The target was a bacterial DNA-binding protein.

Target sequence: MNQEVLDNLQLAERWKLIGTQTAIAKRFQRLRALPKSNPRHLKAFKIGNQARYRLLDIMEYEDRNAQRSRRTIGSNQASR

Starting nanobody, numbered sequentially along the chain: EVQLVESGGGLVQAGGSLRLSCVASGITIRSSAMAWYRQPPGNERDWVATIYKDKTAYADSVKGRFTVSRDNAKNTLYLQMNSLEPEDTATYYCWDYNSRIWGQGTLVTVSS

Here is the predicted structure of the unmutated complex.
Amino acid sequence: MNQEVLDNLQLAERWKLIGTQTAIAKRFQRLRALPKSNPRHLKAFKIGNQARYRLLDIMEYEDRNAQRSRRTIGSNQASR
Amino acid sequence: EVQLVESGGGLVQAGGSLRLSCVASGITIRSSAMAWYRQPPGNERDWVATIYKDKTAYADSVKGRFTVSRDNAKNTLYLQMNSLEPEDTATYYCWDYNSRIWGQGTLVTVSS
Repeated sequence: MNQEVLDNLQLAERWKLIGTQTAIAKRFQRLRALPKSNPRHLKAFKIGNQARYRLLDIMEYEDRNAQRSRRTIGSNQASR
Repeated sequence: EVQLVESGGGLVQAGGSLRLSCVASGITIRSSAMAWYRQPPGNERDWVATIYKDKTAYADSVKGRFTVSRDNAKNTLYLQMNSLEPEDTATYYCWDYNSRIWGQGTLVTVSS
């Protein structure tokens, strides 16, 4: 069930990422570790040791990175 | 002041369609993140759909049947509900993420 809070698997499904769960989790960890001033910084919070993502933060991430997108499908529409 | 006013609810038979409207005042919805929630009788309020700019997301239970959209000229958020099921019976609420304001809700009843 989709919720306003995503875990790593749900985020990977939304972004249609290919790879093992471990490789995807490490990719997300690197994005979370970027400085907050970096537009590729992935904002998250934790429940215990597990990263969680608020849906709105993900949508904002997608918007600010849409012109730089190079994923196979171009993730989304930075429409206006 | 921010106000959200939902309308369009009513009684509909299973398999039918309804379009809900949420008219906003005090904000410009073009750049706002907004959502639809629903509260089935005797239950908690559940997330249905969110729209932010051109991006949307849906609860699994409504994907493929419901569409969230907006008309920036009318400052109005919509929820098109198709293939309605009795389980969709609820009071539907509009939510604005920035102001954290709810509308008063519009009741949708889906009969078998």

All structures and effects on binding described here were computational estimates, not measurements.

## Candidate 1: Ala33→Phe

Binder Ala33, in CDR1, rested against target Leu56. The substitution was predicted to be strongly destabilizing for binding. No reliable complex emerged, possibly because a phenyl ring could not fit where a methyl group had met the leucine.

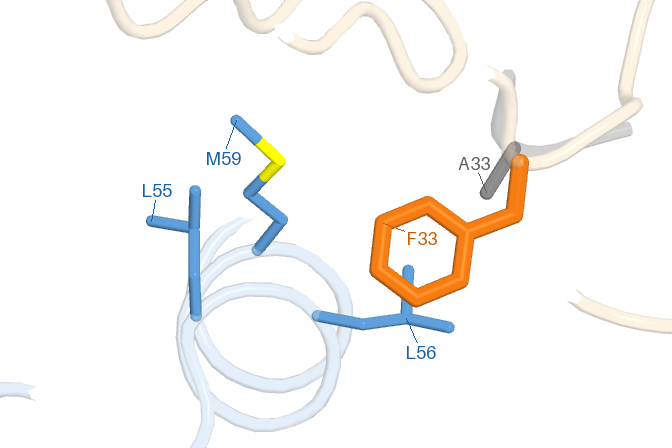
Ala33→Phe overlaid on the earlier pose near target Leu55, Leu56 and Met59, with the old side chain gray, the new one orange and target residues blue. Each close-up shows one of several predicted models, with close polar atoms joined by dashes; some don't hold up in repeat predictions, and the text doesn't count them.

## Candidate 2: Tyr97→His

Binder Tyr97, in CDR3, hydrogen-bonded to target Glu4 and lay against target Leu56. Relative to the starting design, predicted affinity decreased. The binding orientation became uncertain. Histidine can form hydrogen bonds, but its shorter, more polar side chain may have been unable to serve both partners.

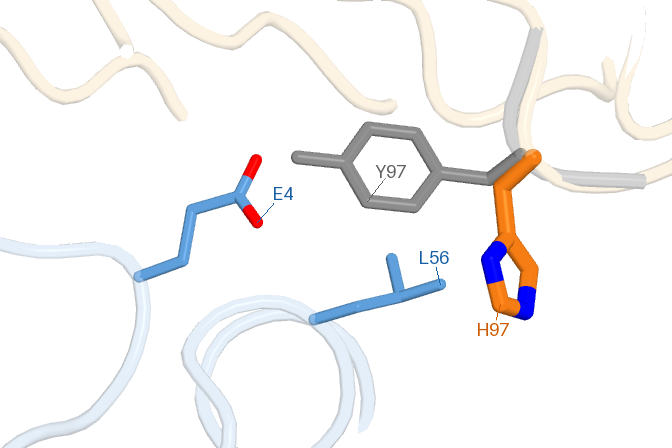
Tyr97→His overlaid on the earlier pose, with target Glu4 and Leu56.

## Candidate 3: Asp54→Met/Tyr97→Val

Binder Asp54, in CDR2, sat near the like-charged target Asp63, while Tyr97 linked target Glu4 and Leu56. Modelled affinity was compromised, and no dependable pose was obtained. Any relief of charge repulsion may have been outweighed by losing the tyrosine's reach and hydroxyl, although the two effects could not be separated.

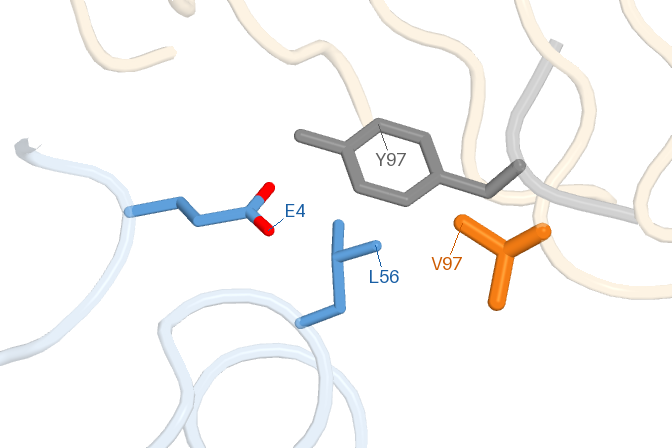
Tyr97→Val, with target Glu4 and Leu56.

## Candidate 4: Tyr52→Phe/Thr56→Gln

In CDR2, binder Tyr52 covered target Leu56, Met59 and Glu60, and binder Thr56 grazed target Arg14 and Met59. Per the model, this pair probably left recognition of the target intact, and it was not retained. Phe52 kept the same partners, suggesting that the hydroxyl was dispensable. Gln56 made a backbone hydrogen bond to target Arg14, with no evident net gain.

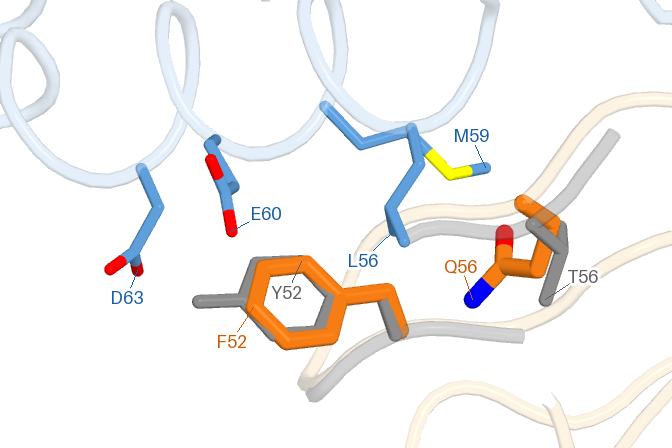
Tyr52→Phe/Thr56→Gln, with target Leu56, Met59, Glu60 and Asp63.

## Candidate 5: Lys55→Ile

Binder Lys55, in CDR2, lay along target Met59, Glu62, Asp63 and Asn76 and formed a salt bridge with Asp63. The substitution was computed to be stabilizing for binding, and this became the best design so far.

The pose shifted. Ile55 retained target Met59, Glu62 and Asp63, and binder Asp54 no longer sat close to Asp63. A compact hydrophobic side chain against the methionine, together with reduced repulsion, plausibly outweighed the salt bridge, since exposed ion pairs often contribute little in water.

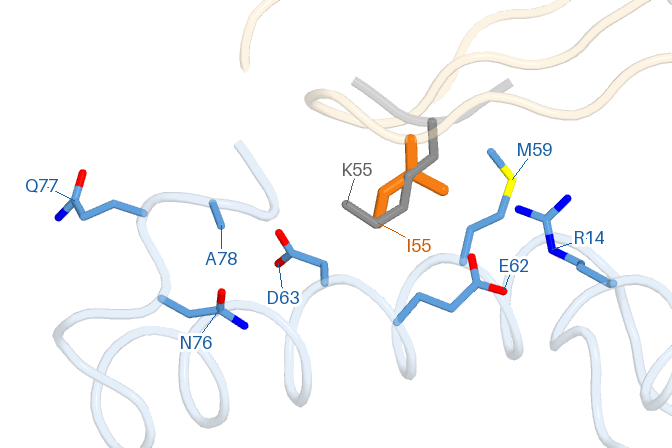
Lys55→Ile, with target Arg14, Met59, Glu62, Asp63 and Asn76 among the residues drawn.

## Candidate 6: Asp54→Asn/Ile55→Lys

Binder Asp54 now had no persistent partner, while Ile55 contacted target Met59, Glu62 and Asp63. Against the best design so far, expected affinity fell sharply. The binder could not be placed with confidence. Neutralizing position 54 apparently did not make up for the return of lysine, arguing that Ile55 did more than relieve repulsion.

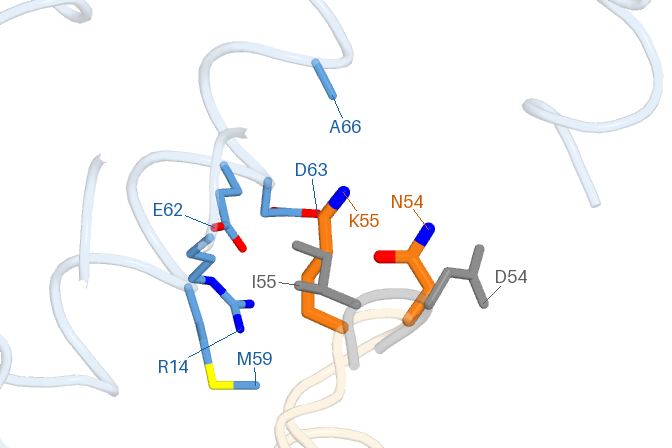
Asp54→Asn/Ile55→Lys, with target Arg14, Met59, Glu62, Asp63 and Ala66.

## Candidate 7: Thr50→Leu

Binder Thr50, in CDR2, touched target Met59. Predicted affinity was severely compromised. Leu50 reached target Leu56 as well as Met59, but binder Ile55 lost target Glu62, and the backbone hydrogen bond that binder Thr56 had been making to target Arg14 disappeared. In this background, the larger side chain may have displaced the rest of the loop.

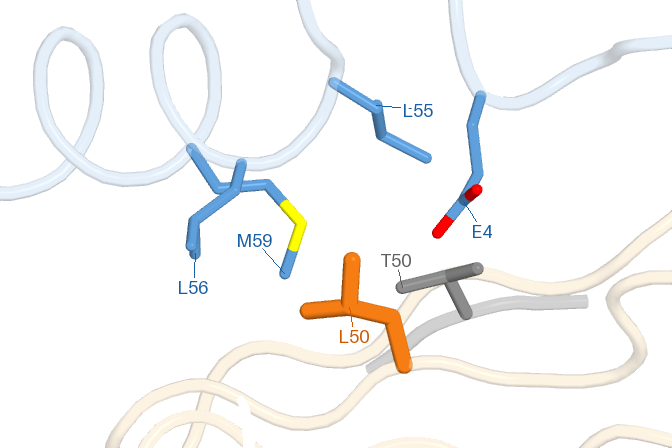
Thr50→Leu, with target Glu4, Leu55, Leu56 and Met59.

## Candidate 8: Ile55→Lys/Thr56→Gln

Binder Ile55 sat against target Met59, Glu62 and Asp63, and Thr56 made the backbone hydrogen bond to target Arg14. According to the model, the pair probably impaired recognition considerably. Lys55 kept only Glu62, and Gln56 merely brushed Arg14 and Met59. This stretch of CDR2 seemed to have loosened, though neither substitution could be blamed individually.

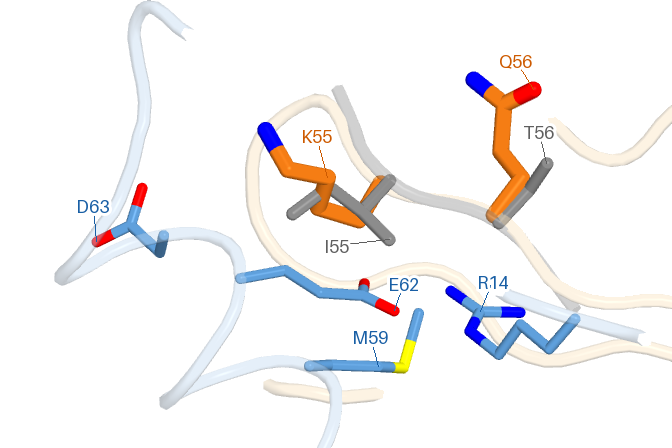
Ile55→Lys/Thr56→Gln, with target Arg14, Met59, Glu62 and Asp63.

## Candidate 9: Ala33→Val/Tyr52→Val

Binder Ala33 met target Leu56, and Tyr52, in the shifted pose, lay over target Met59, Glu60 and Asp63. The combination was modelled as highly destabilizing for binding, and it yielded no trustworthy complex. Valine may have been too bulky at position 33, too short to reach the target helix from position 52, or both.

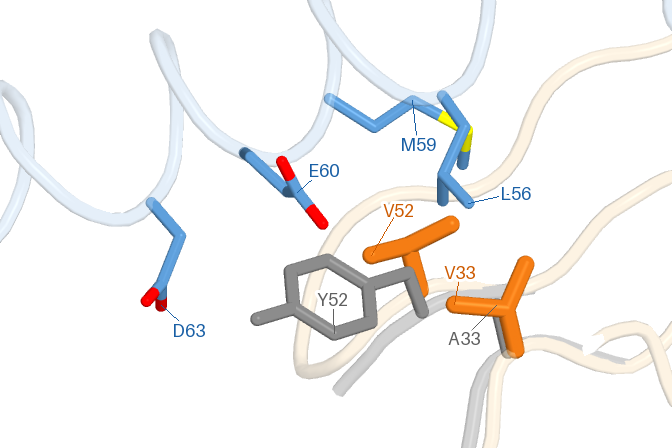
Ala33→Val/Tyr52→Val overlaid on the earlier pose, with target Leu56, Met59, Glu60 and Asp63.

## Candidate 10: Ala33→Val/Thr56→Glu

Binder Ala33 adjoined target Leu56, while the backbone of binder Thr56 bonded to target Arg14. Computed affinity dropped far below that of the best design so far. The pose was again unresolved. Crowding by Val33, shared with the previous candidate, was one possible cause, and adding a carboxylate near an already acidic helix was another.

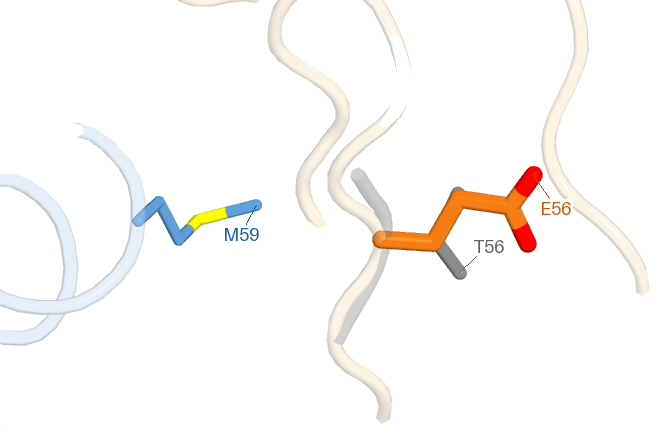
Thr56→Glu overlaid on the earlier pose, with target Met59.

## Candidate 11: Tyr52→Leu/Trp95→Thr

Binder Tyr52 contacted target Met59, Glu60 and Asp63, whereas Trp95, in CDR3, only skimmed target Asn2. Predicted affinity improved, and both substitutions were carried forward.

Leu52 retained target Met59 and Glu60, Thr95 had no lasting contact, and binder Tyr37 came to rest against target Glu4. Leucine is well suited to a methionine surface, and removing two large rings may have let the binder settle more snugly. Their separate contributions were not established.

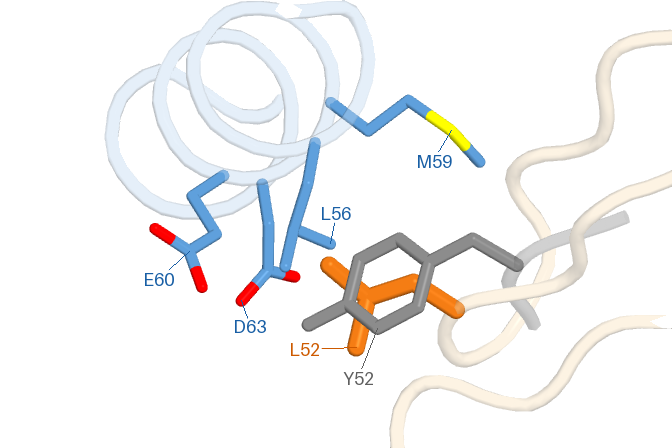
Tyr52→Leu, with target Leu56, Met59, Glu60 and Asp63.

## Candidate 12: Ile51→Val/Thr56→Pro

Binder Ile51, in CDR2, had marginal contact with target Met59, and Thr56 supplied the backbone hydrogen bond to target Arg14. In the model, recognition was probably much impaired, and no convincing pose remained. Proline restricts backbone geometry and may have distorted the segment facing Arg14. Shortening Ile51 could also have weakened the loop's internal support.

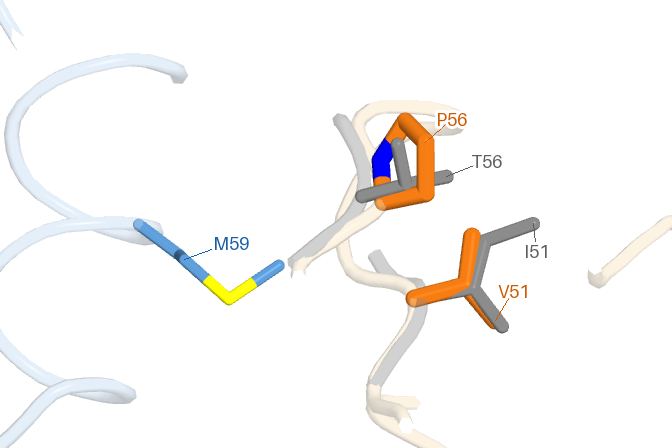
Ile51→Val/Thr56→Pro overlaid on the earlier pose, with target Met59.

## Candidate 13: Ser32→Arg/Thr50→Leu

Binder Ser32, in CDR1, had no regular target partner, and Thr50 touched target Met59. The pair was predicted to be stabilizing for binding and was adopted into the best design so far.

Leu50 spanned target Leu55, Leu56 and Met59, a hydrophobic patch matching its chemistry. Binder Ala33 regained target Leu56, and packing against target Glu4 passed from binder Tyr37 to Tyr97. Arg32 made no consistent contact. The contrast with candidate 7 suggested that the smaller residues at 52 and 95 had made room for Leu50, although an indirect effect of Arg32 could not be excluded.

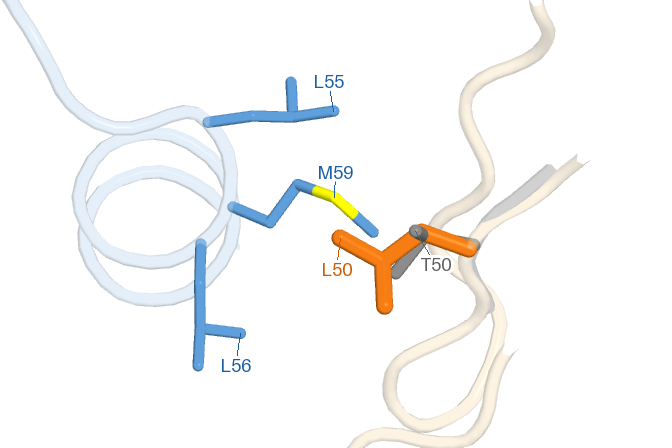
Thr50→Leu, with target Leu55, Leu56 and Met59.

## Candidate 14: Ile55→Lys

Binder Ile55 still lay against target Met59, Glu62 and Asp63. With the updated best design as reference, modelled affinity decreased. Lys55 touched Met59 and Glu62 but formed no salt bridge. Binder Asp54 again approached target Asp63, and Leu50 lost target Leu56. This isolated reversal supported the inference that isoleucine helped seat the whole loop.

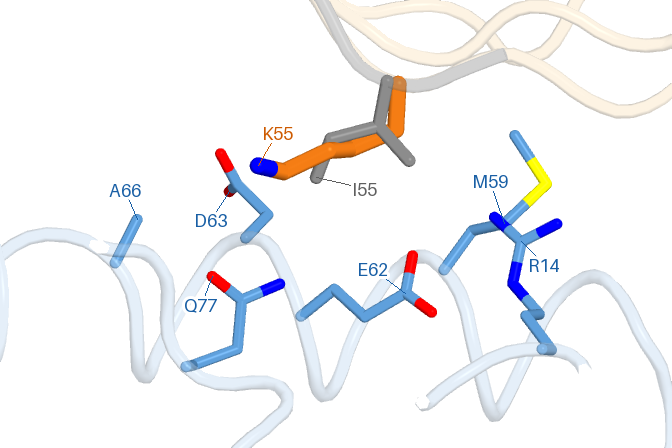
Ile55→Lys, with target Arg14, Met59, Glu62, Asp63, Ala66 and Gln77.

## Candidate 15: Asn98→Pro

Binder Asn98, in CDR3, lightly touched target Leu56. Expected affinity was essentially unaltered, and the substitution was not kept. Pro98 had no stable partner, and binder Leu50 lost its contact with target Leu56. Position 98 appeared peripheral, and that particular Leu50 contact did not seem essential.

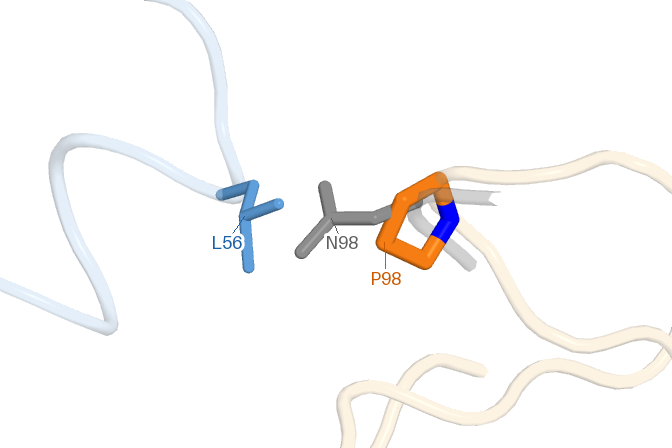
Asn98→Pro, with target Leu56.

## Candidate 16: Ala33→Asp

Binder Ala33 was in contact with target Leu56. The substitution was modelled as probably causing a major loss of recognition. No well-defined complex was obtained. Aspartate would have placed a charge against a leucine and near target Glu60. Like phenylalanine and valine, it was also larger than alanine, consistent with limited space.

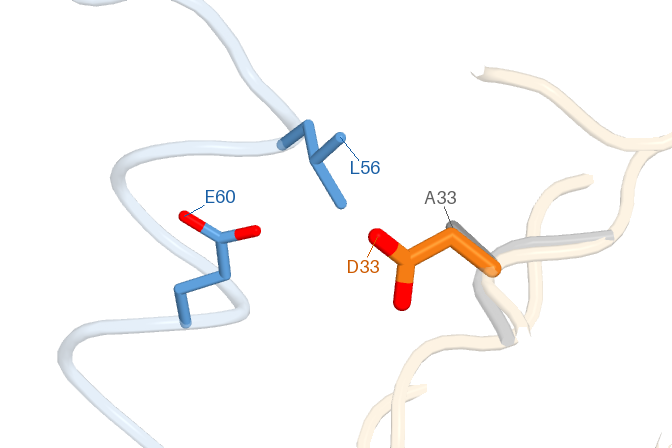
Ala33→Asp overlaid on the earlier pose, with target Leu56 and Glu60.

## Candidate 17: Ile51→Tyr/Ile55→Tyr

Binder Ile51 grazed target Met59, while Ile55 engaged target Met59, Glu62 and Asp63. The pair was computed to be strongly destabilizing for binding and left the pose undetermined. Either ring could have disrupted CDR2, by disturbing its fold at position 51 or crowding the target helix at position 55.

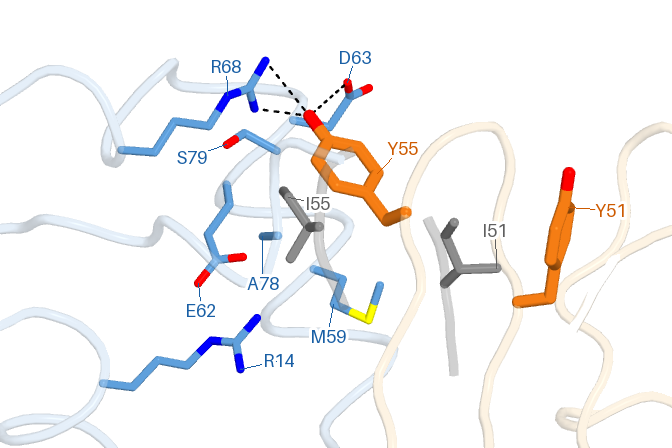
Ile51→Tyr/Ile55→Tyr, with target Arg14, Met59, Glu62 and Asp63 among the residues drawn.

## Final design and target preferences

The best design overall was candidate 13, carrying Ser32→Arg/Thr50→Leu/Tyr52→Leu/Lys55→Ile/Trp95→Thr. It had a confidently modelled interface and was predicted to bind far better than the starting design.

Final sequence: EVQLVESGGGLVQAGGSLRLSCVASGITIRSRAMAWYRQPPGNERDWVALILKDITAYADSVKGRFTVSRDNAKNTLYLQMNSLEPEDTATYYCTDYNSRIWGQGTLVTVSS

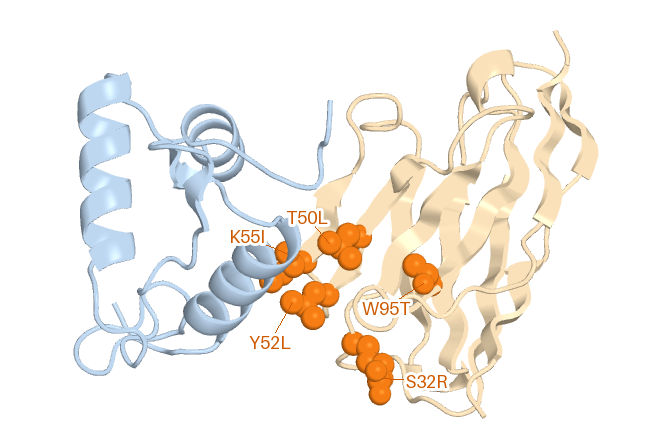
The whole final complex, with the target pale blue, the binder pale orange and side chains differing from the start as orange spheres.

The predictions favored medium-sized aliphatic side chains over the helical patch formed by target Leu55, Leu56 and Met59. Binder Leu50 spanned the patch, Leu52 and Ile55 flanked Met59, and the small Ala33 and Ala57 met target Leu56 and Leu55, respectively. Leu50 was favored only in the company of Arg32, Leu52 and Thr95.

Polar contacts surrounded this core. Binder Tyr37 and Tyr97 hydrogen-bonded to target Glu4, and framework Trp47 lay against target Gln3, Glu4 and Leu55. Binder Lys53 formed a salt bridge with target Asp63, while binder Thr56 and Asp60 made backbone hydrogen bonds to target Arg14 and Gln3, respectively. Of these positions, only 56 and 97 were varied.

The predictions disfavored enlarging or charging binder position 33, shortening Tyr97, and placing lysine at 55 despite its acidic neighbors. Proline or glutamate at 56, valine at 52, tyrosine at 55 and replacement of Ile51 also warranted caution, although each was tested only in combination. Overall, the modelled target preferred closely fitted hydrophobic packing at the center, with hydrogen bonds and a complementary charge at the rim.